# Side-chain swaps in a minibinder against a plant cysteine dioxygenase

The surface covered by the binder lay along two strands of the target, a cysteine dioxygenase from flowering plants (Mesangiospermae), and extended onto the neighbouring loops. It offered exposed backbone for hydrogen bonding, with aromatic, aliphatic and charged side chains alongside. All structures and binding effects described here were estimated by computation, and experiments would be needed to confirm them.

Target sequence: MWNPSPTAHSFPPSVLARRSEFRKRKLGLMPSAVRRLLDTCGEVFADGGAGIVPSSEDVDRIMSILDGIDASDVGLTPDMSYFRRGASRGTPVITYLPIRELEQFSMVIFCLPPSGVIPLHDHPGMTVFTKLLFGSMHIKSYDWVNVPQNLAELVNPLQPTSLPPGLRLAKVKRDAIFTAPCRTSVLYPEDGGNLHCFRARTCCAVLDVLGPPYSSARGRDCTYYHDRPYAWFPGGRGEPGSR

Starting binder, 63 residues: MKLKVNKEEYEFLKKNGLVKPEDVEILSDDDYDEFLKEEGVKEFFIYIPRDEDGNPIYRWEDL

The predicted pose of the binder on its target:
Amino acid sequence: MWNPSPTAHSFPPSVLARRSEFRKRKLGLMPSAVRRLLDTCGEVFADGGAGIVPSSEDVDRIMSILDGIDASDVGLTPDMSYFRRGASRGTPVITYLPIRELEQFSMVIFCLPPSGVIPLHDHPGMTVFTKLLFGSMHIKSYDWVNVPQNLAELVNPLQPTSLPPGLRLAKVKRDAIFTAPCRTSVLYPEDGGNLHCFRARTCCAVLDVLGPPYSSARGRDCTYYHDRPYAWFPGGRGEPGSR
Amino acid sequence: MKLKVNKEEYEFLKKNGLVKPEDVEILSDDDYDEFLKEEGVKEFFIYIPRDEDGNPIYRWEDL
């Protein structure tokens, strides 16, 4: 099952995803840890917007709360159906559980079975907190660069110095395996690994806070990308300038 | 002097008008993987993949 909701986090057609309902307490009340996070996010993002980054103090407030949240606080265990592979030949299905979707921020859990992938995507003008609640996953992330440093330094002045339309460069920020328990991470509009790809090694649950949320109406789309090595000049290791 | 690429990377670069055939040396996929590892590549092209008609393959219009 896939979820094409235009007002929520979007997935490309090559990803099988489904939306499911976040489990509240029996009386419809939010778990207390989630309520505290929601209240703090409401304060921090009250005057937020695209490109507006919370103060370092406010970032620390949200990160401190998230660092204290575990899977039991959100009613998840690894044996739930969200975390099981389907048919042996099928693409893993990613389930997402929206907790709260407001104009100022959104809060969502992504449930990945083993080998589940959230492909490389960006977060335009957004600050995003990510807590790995359980499991182990490979995270590769990048930040955009404006000018090809190696090309500008190594290229003969008579060579082209600009890239074709639609082709941009990014610099690796992280390329590592993360295993819970680990600290909450944060990314920003221009730093912290604004583009990332998640590849679950085990079943994984990830809690995200996004401020502001994606919004097609406001031009903040979740865009999916491919990457290819930029290896035109391998660091001056005996390769004279040819391009 | 020639830029070392595998076949897939050469086709990508050629399609984007970034190289001429005389400026490259085509390596096997295994040799290219070893070359990239030895060079420690930290910068990547980032792009929206497109089909032969120029339409984005990763599009949300169908979602």

In the starting model, the binder's third strand, E43 to Y47, formed backbone hydrogen bonds to target R168 and A170 on one side and target H226, R228 and Y230 on the other. Each design carried one or more swaps made in the parent, meaning the best design up to that point.

## The third strand and its flanking helices

Design 1 combined L3Y with Y47E and was predicted to destabilize the complex strongly. In the parent, binder L3 rested on target W232, while binder Y47 lay against target L167, H226, D227 and R228 and hydrogen-bonded to R228. The variant could not be placed reliably on the target. Replacing a well-packed ring with a small charged group was a plausible cause, although the added bulk at position 3 may also have mattered.

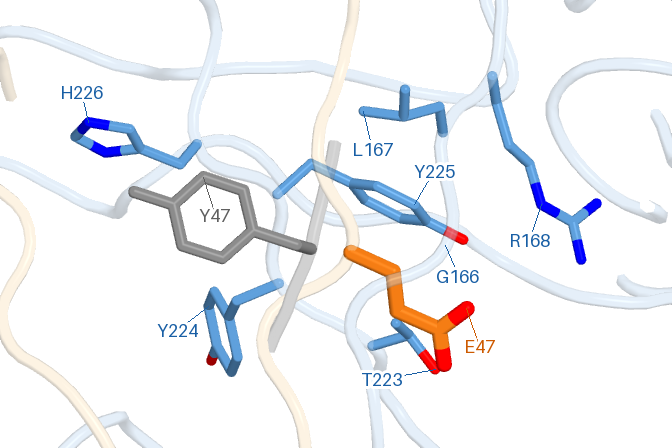
Y47E near target L167, Y225 and H226, with the old side chain in gray, the new one in orange and target residues in blue. Dashes in these pictures mark polar contacts in a single prediction; the description keeps to bonds found in a majority of the models.

Design 2, with Y32F alone in the second helix, was predicted to destabilize the complex. The tyrosine had only grazed target P229 and A231, yet removing its hydroxyl left no dependable binding geometry. Such light contacts did not explain the loss.

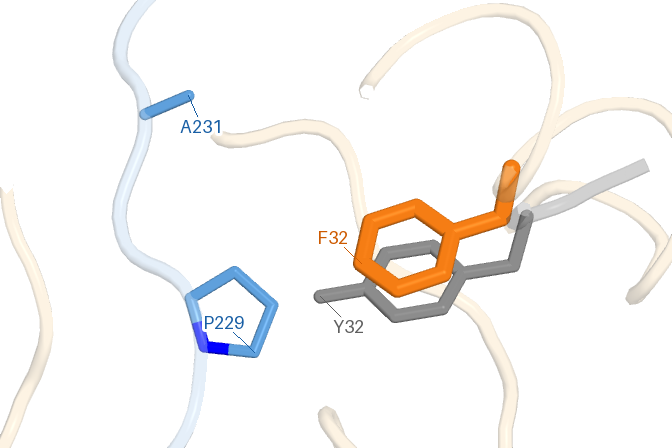
Y32F beside target P229 and A231.

Design 3 made the single swap L36I in the same helix, and a large destabilization was predicted. Binder L36 had rested against target P229, and the variant's position was uncertain. Isoleucine matches leucine in size but branches closer to the backbone, so it may have suited the helix or the proline contact less well.

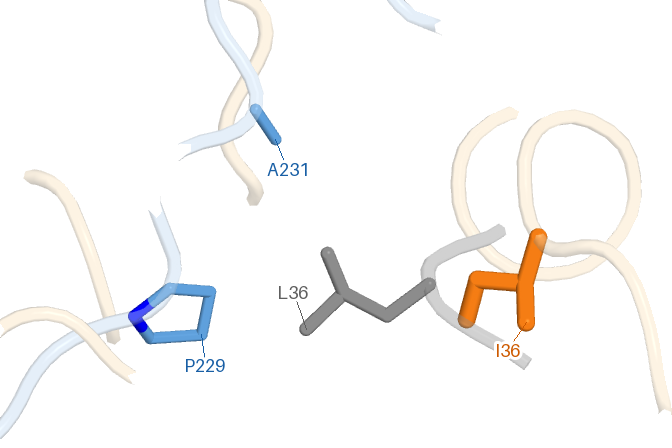
L36I near target P229 and A231, with the variant laid onto the parent's pose.

Design 4 brought together N16Q, V41E and K42E and was predicted to destabilize the complex. Binder N16, in the first helix, had touched target L167. In the second helix, V41 had met target P229 and A231, and K42 had shared a backbone hydrogen bond with target V172. No trustworthy pose emerged. A carboxylate at position 41 probably suited its nonpolar neighbours poorly, but the three swaps were not separated.

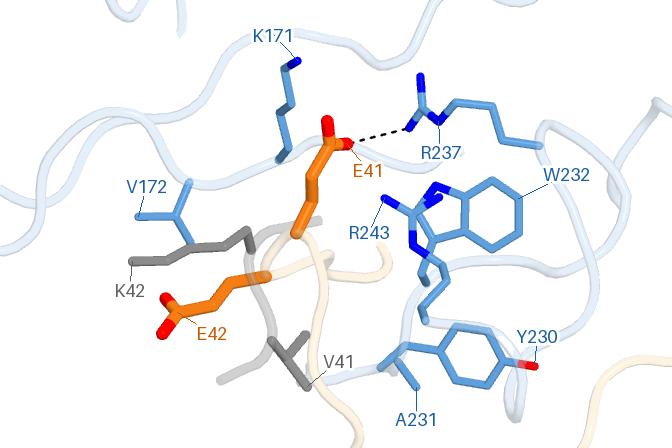
K42E and V41E with target K171, V172, Y230 and A231.

Design 5 paired K4I with L13Y and left the predicted stability about unchanged. In the first strand, K4 had lacked a steady partner, whereas I4 contacted target A231 and F233 and formed a backbone hydrogen bond with A231. In the first helix, position 13 traded packing on target W232 for a hydrogen bond to the backbone of target P229. The binder shifted, engaging its first two residues but parting V41 from target P229. Gains and losses apparently cancelled, and the starting binder remained the parent.

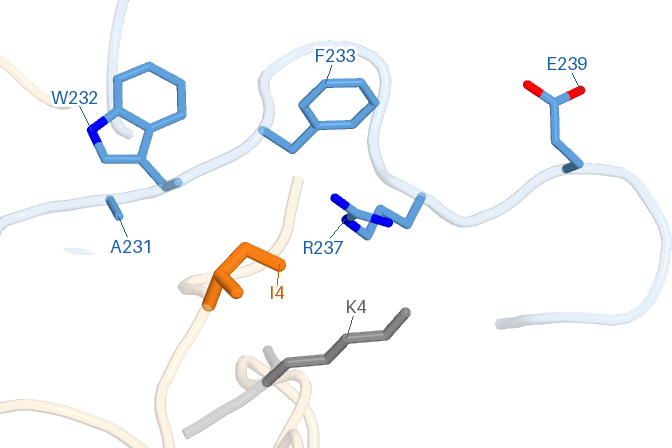
K4I alongside target A231, W232 and F233.

Design 6 carried F12I and F44M and was predicted to destabilize the complex severely. Binder F12, in the first helix, had covered target L167 and R228. Binder F44, in the third strand, had sat among target K140, Y142, V172 and D227 to P229. The variant had no reliable pose, suggesting that at least one flat ring supplied packing that its branched or flexible replacement could not.

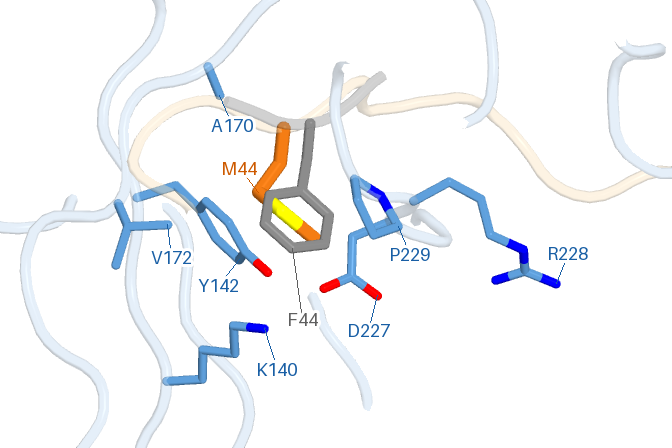
F44M among target K140, Y142, V172 and P229.

Design 7 introduced L3I, E9M and I46L, which together were predicted to stabilize the complex. Position 3 stayed on target W232. In the first helix, M9 gave up the glutamate's salt bridge to target R228 but lay against both R228 and P229. Binder L46 kept the isoleucine's contacts, including target Y142, W144 and Y225, and also reached target L120 and L195. Leucine branches farther from the backbone and may have filled this largely hydrophobic pocket more fully, although its share of the gain was not isolated. This design became the parent.

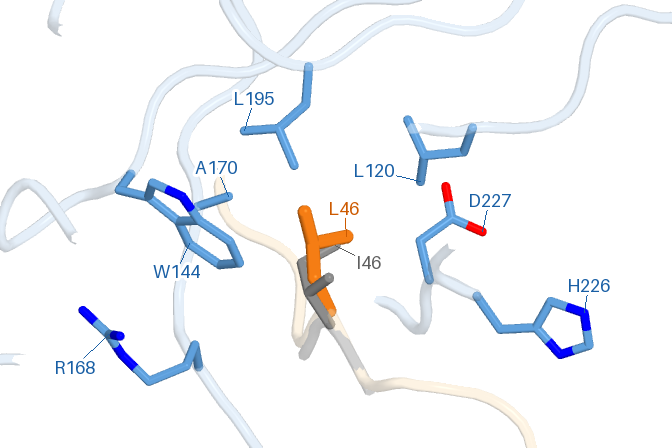
I46L with target L120, W144, A170 and L195.

## The third strand and the C-terminal loop

Design 8 combined F44Y, F45D and E61S, and the prediction was a sharp destabilization. Binder F45 had been surrounded by target L163, L167, L169, Y230 and W232, F44 had adjoined target Y142 and V172, and the loop residue E61 had touched target F11. The variant could not be positioned with confidence. An aspartate among leucines and aromatic rings seemed the likeliest liability, because a charge shielded from water needs a polar partner.

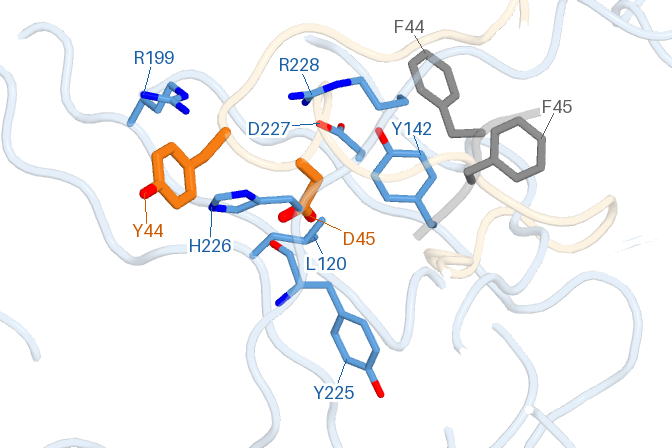
F44Y and F45D laid onto the parent's pose, near target Y142, H226, D227 and R228.

Design 9, containing L46E and E61W, was predicted to destabilize the complex greatly. Binder L46 had occupied the pocket lined by target L120, W144 and L195, and E61 had lain on target F11. No dependable model of the new contacts resulted. Glutamate at position 46 would presumably have buried a charge close to the like charge of target D227, though the bulky tryptophan could also have contributed.

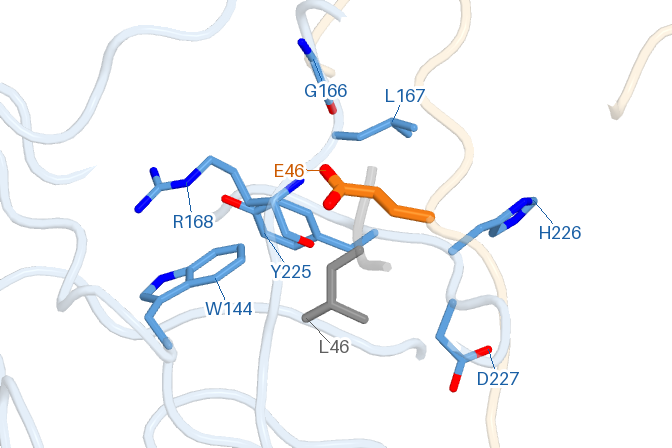
L46E superposed on the parent's pose, with target W144, R168, Y225 and D227.

For design 10, with K42M, E61D and D62N, strong destabilization was predicted. Binder K42 had bonded to target V172 through its backbone, E61 had met target F11, and D62 had no persistent partner. The variant's placement was unresolved, and these sparse contacts did not account for so large an effect.

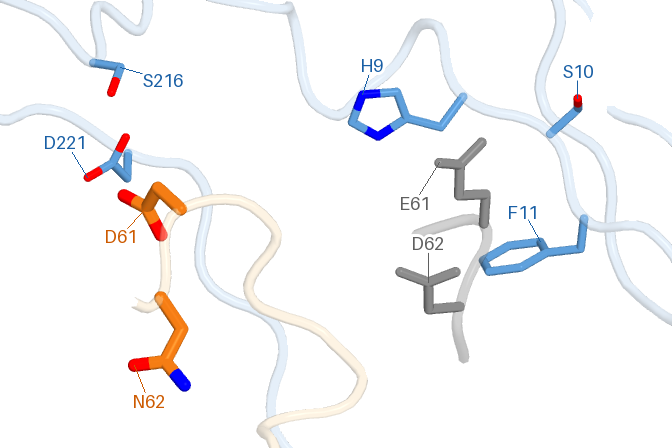
E61D and D62N laid onto the parent's pose, near target H9, S10 and F11.

Design 11 made one swap in the third strand, E43F, and was predicted to stabilize the complex. The glutamate had contacted only target Y230. Phenylalanine kept that packing and the backbone hydrogen bond while adding target V145, L169 and K171, probably because a ring can cover both aliphatic residues and the hydrocarbon stem of the lysine. The binder also moved: I3 now met target L169 and Y230, and K4 made a backbone hydrogen bond to Y230. Binder E8 lost a salt bridge to target R228, and M9 left target R228 and P229. E43F was carried forward.

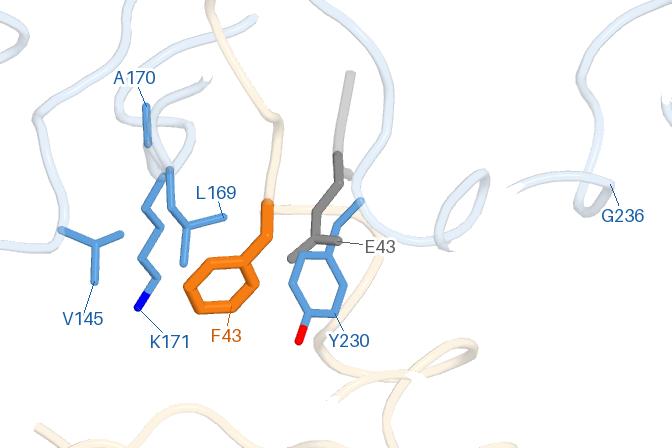
E43F with target V145, L169, K171 and Y230.

Design 12 joined I3L, L46V and R59L and was predicted to destabilize the complex markedly. Binder I3 had rested on target L169 and Y230, L46 had reached target L120 and L195, and the loop residue R59 had only brushed target Y224. No reliable pose was obtained. Valine may have been too short for the pocket at position 46, but the other swaps could not be excluded as causes.

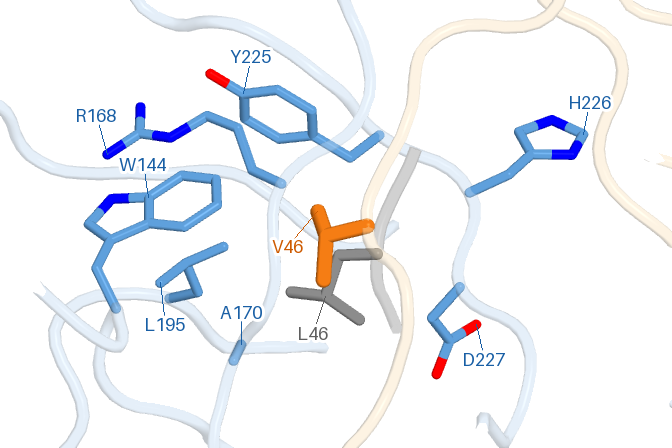
L46V among target W144, A170, L195 and Y225.

Design 13 changed only a loop residue, Y58K, and a large destabilization was predicted. The tyrosine had made glancing contact with target C222 and Y224, and lysine kept only a faint touch on Y224. Elsewhere, binder K42, F43 and R50 lost contact with target K171, L169 and P165, respectively. These scattered losses suggested that position 58 helped hold the binder in shape, a role for which a charged side chain may have been unsuited.

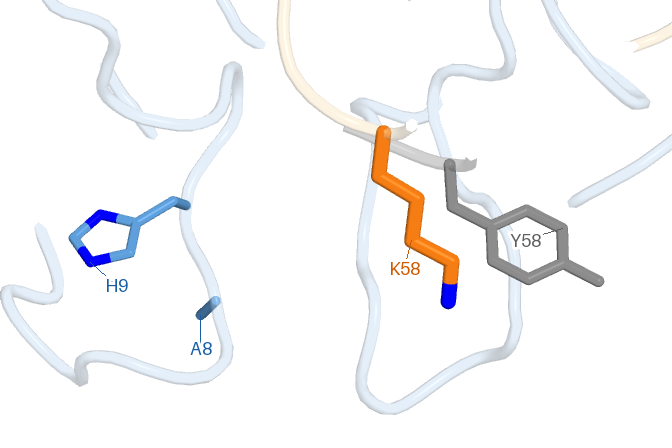
Y58K with target A8 and H9.

Design 14 comprised Y47W, P49E and E61I and was predicted to destabilize the complex. In a shifted pose, W47 retained the tyrosine's packing partners but lacked its hydrogen bond to target R228. Binder E49 exchanged the proline's contact with target Y225 for packing and a backbone hydrogen bond with Y224, while position 61 left target S14 and V15. Binder L46, R50 and W60 also lost target L195, P165 and L16, respectively. The new bond apparently did not compensate for the looser fit.

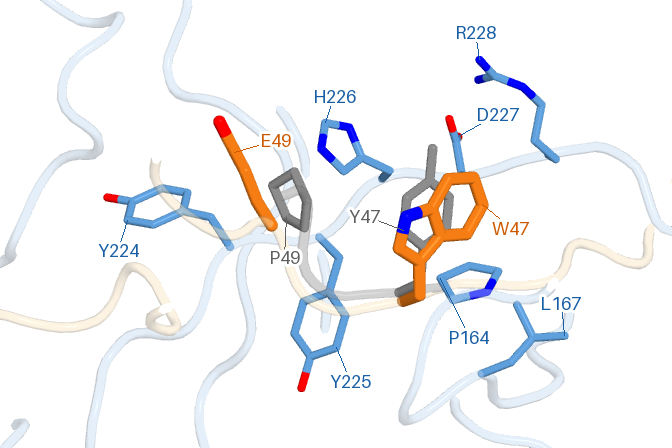
Y47W and P49E beside target L167, Y224, Y225, H226 and R228.

With L46I, Y47E and Y58F, design 15 was predicted to destabilize the complex heavily. Binder L46 had filled its pocket, Y47 had lain against target P164, L167, H226 and R228, and Y58 had skimmed target C222 and Y224. The new pose was indeterminate. Isoleucine had been accommodated at position 46 in the starting binder, and Y58F preserved a ring, so suspicion fell mainly on Y47E, which design 1 had also carried.

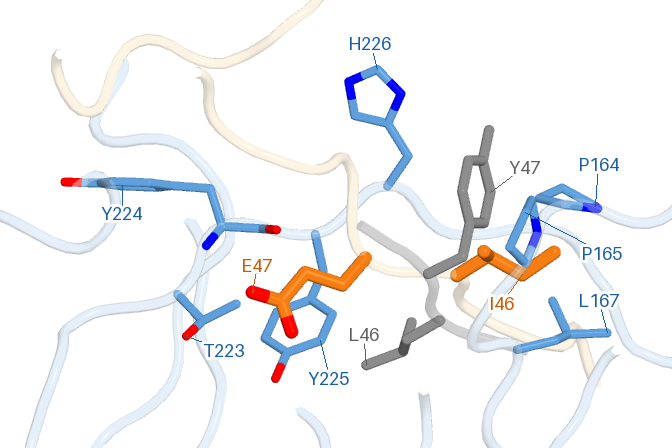
L46I and Y47E overlaid on the parent's pose, near target P164, L167, Y225 and H226.

## Contacts around target Y230 and Y224

Design 16 paired V5A with Y32F and was predicted to stabilize the complex. Local contacts hardly changed: position 5, in the first strand, still grazed target Y230, and position 32 still lay against it. Elsewhere, binder L13 gained target Y230, L18 formed a backbone hydrogen bond to target N146, and Y47 gained target D227, while F43 lost target L169. Y32F alone had been unfavorable in design 2, when the parent's tyrosine lay near target P229 and A231. Its different surroundings, the accompanying V5A, or both may have explained the reversal. Both swaps passed into the parent.

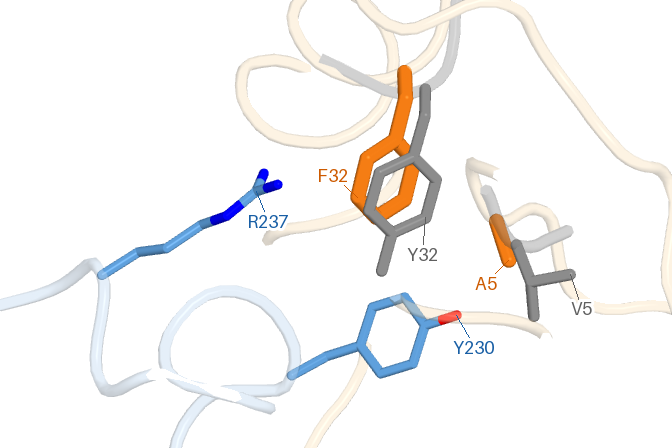
Y32F and V5A with target Y230 and R237.

Design 17, bearing the loop swaps L18I and Y58M, was predicted to leave stability essentially as it was. Binder I18 stayed on target L167 but lost the bond to target N146. Binder M58 settled against target Y224, Y225 and H226, where tyrosine had made little contact. Binder F12 and W60 gained target L167 and V15, respectively, but contacts with target L163 and P164 were lost. The changes seemed to offset one another, and the parent was retained.

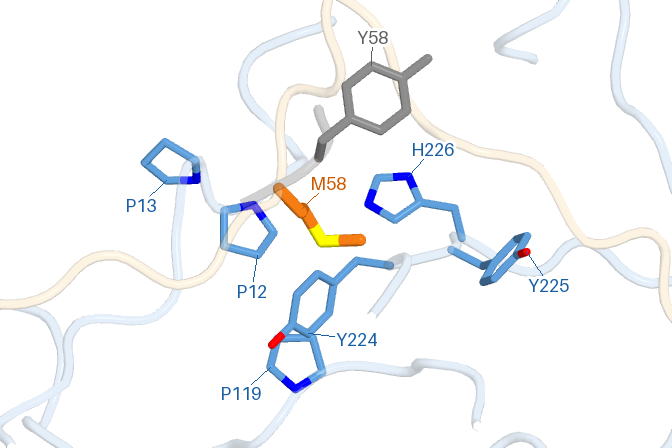
Y58M near target Y224, Y225 and H226, with the parent laid onto the new pose.

Design 18 combined N6W, Y47F and W60M and was predicted to destabilize the complex strongly. Binder W60 had nestled among target F11, L16, A17, I94, I118, P119 and Y224, whereas methionine merely brushed target P13, V15 and L16. Binder F47 kept its backbone hydrogen bond but lost target P164 and D227. The loop residue W6 leaned on target R237, and the pose shifted, separating binder I3 and K4 from target Y230. Removing the large indole from its hydrophobic site was probably a major cost, though it was not tested alone. None of these swaps was kept.

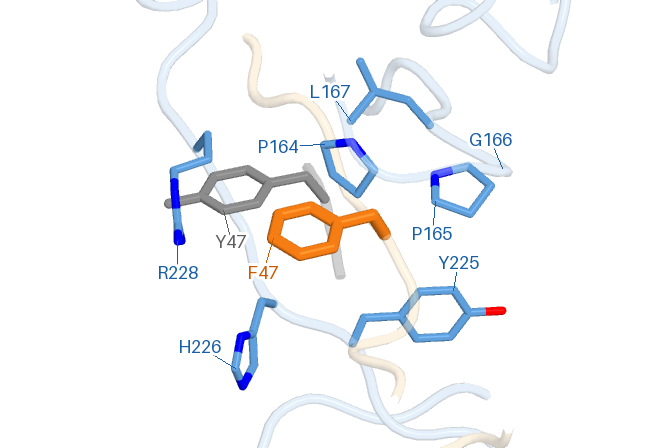
Y47F with target P164, L167, H226 and R228.

## The interface as a whole

Design 16 was the best overall, carrying L3I, V5A, E9M, Y32F, E43F and I46L. Its interface was modelled with confidence, and its complex was predicted to be far more stable than the starting one.

Final binder sequence: MKIKANKEMYEFLKKNGLVKPEDVEILSDDDFDEFLKEEGVKFFFLYIPRDEDGNPIYRWEDL

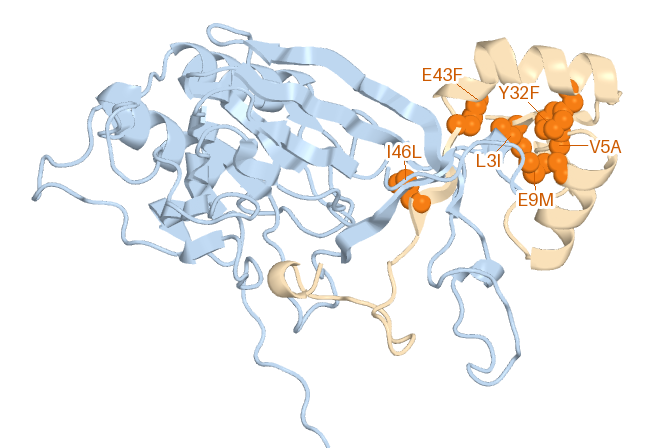
The whole final complex, with the target in pale blue, the binder in pale orange and side chains that differ from the start as orange spheres.

The predictions favored a binder strand that paired its backbone with both target strands and carried large, mostly nonpolar side chains at positions 43 to 47. Phenylalanine at 43, against target V145, K171 and Y230, was the only gain traced to a single swap. The best arrangement also had phenylalanines at 44 and 45, leucine at 46 reaching target L120 and L195, and tyrosine at 47. Around this core, the models favored nonpolar binder residues, including I3, M9, F32 and L36, gathered on target Y230, along with tryptophan at 60 and an uncharged residue such as tyrosine or methionine at 58.

The predictions disfavored designs with acidic residues at binder positions 45 to 47, valine at 46, or rings removed from 12 and 44 or from 60, although all of that evidence came from combined swaps. L36I and Y58K were each predicted to be very costly alone, so neither a conservative swap nor a lightly contacting position could be assumed safe against this target.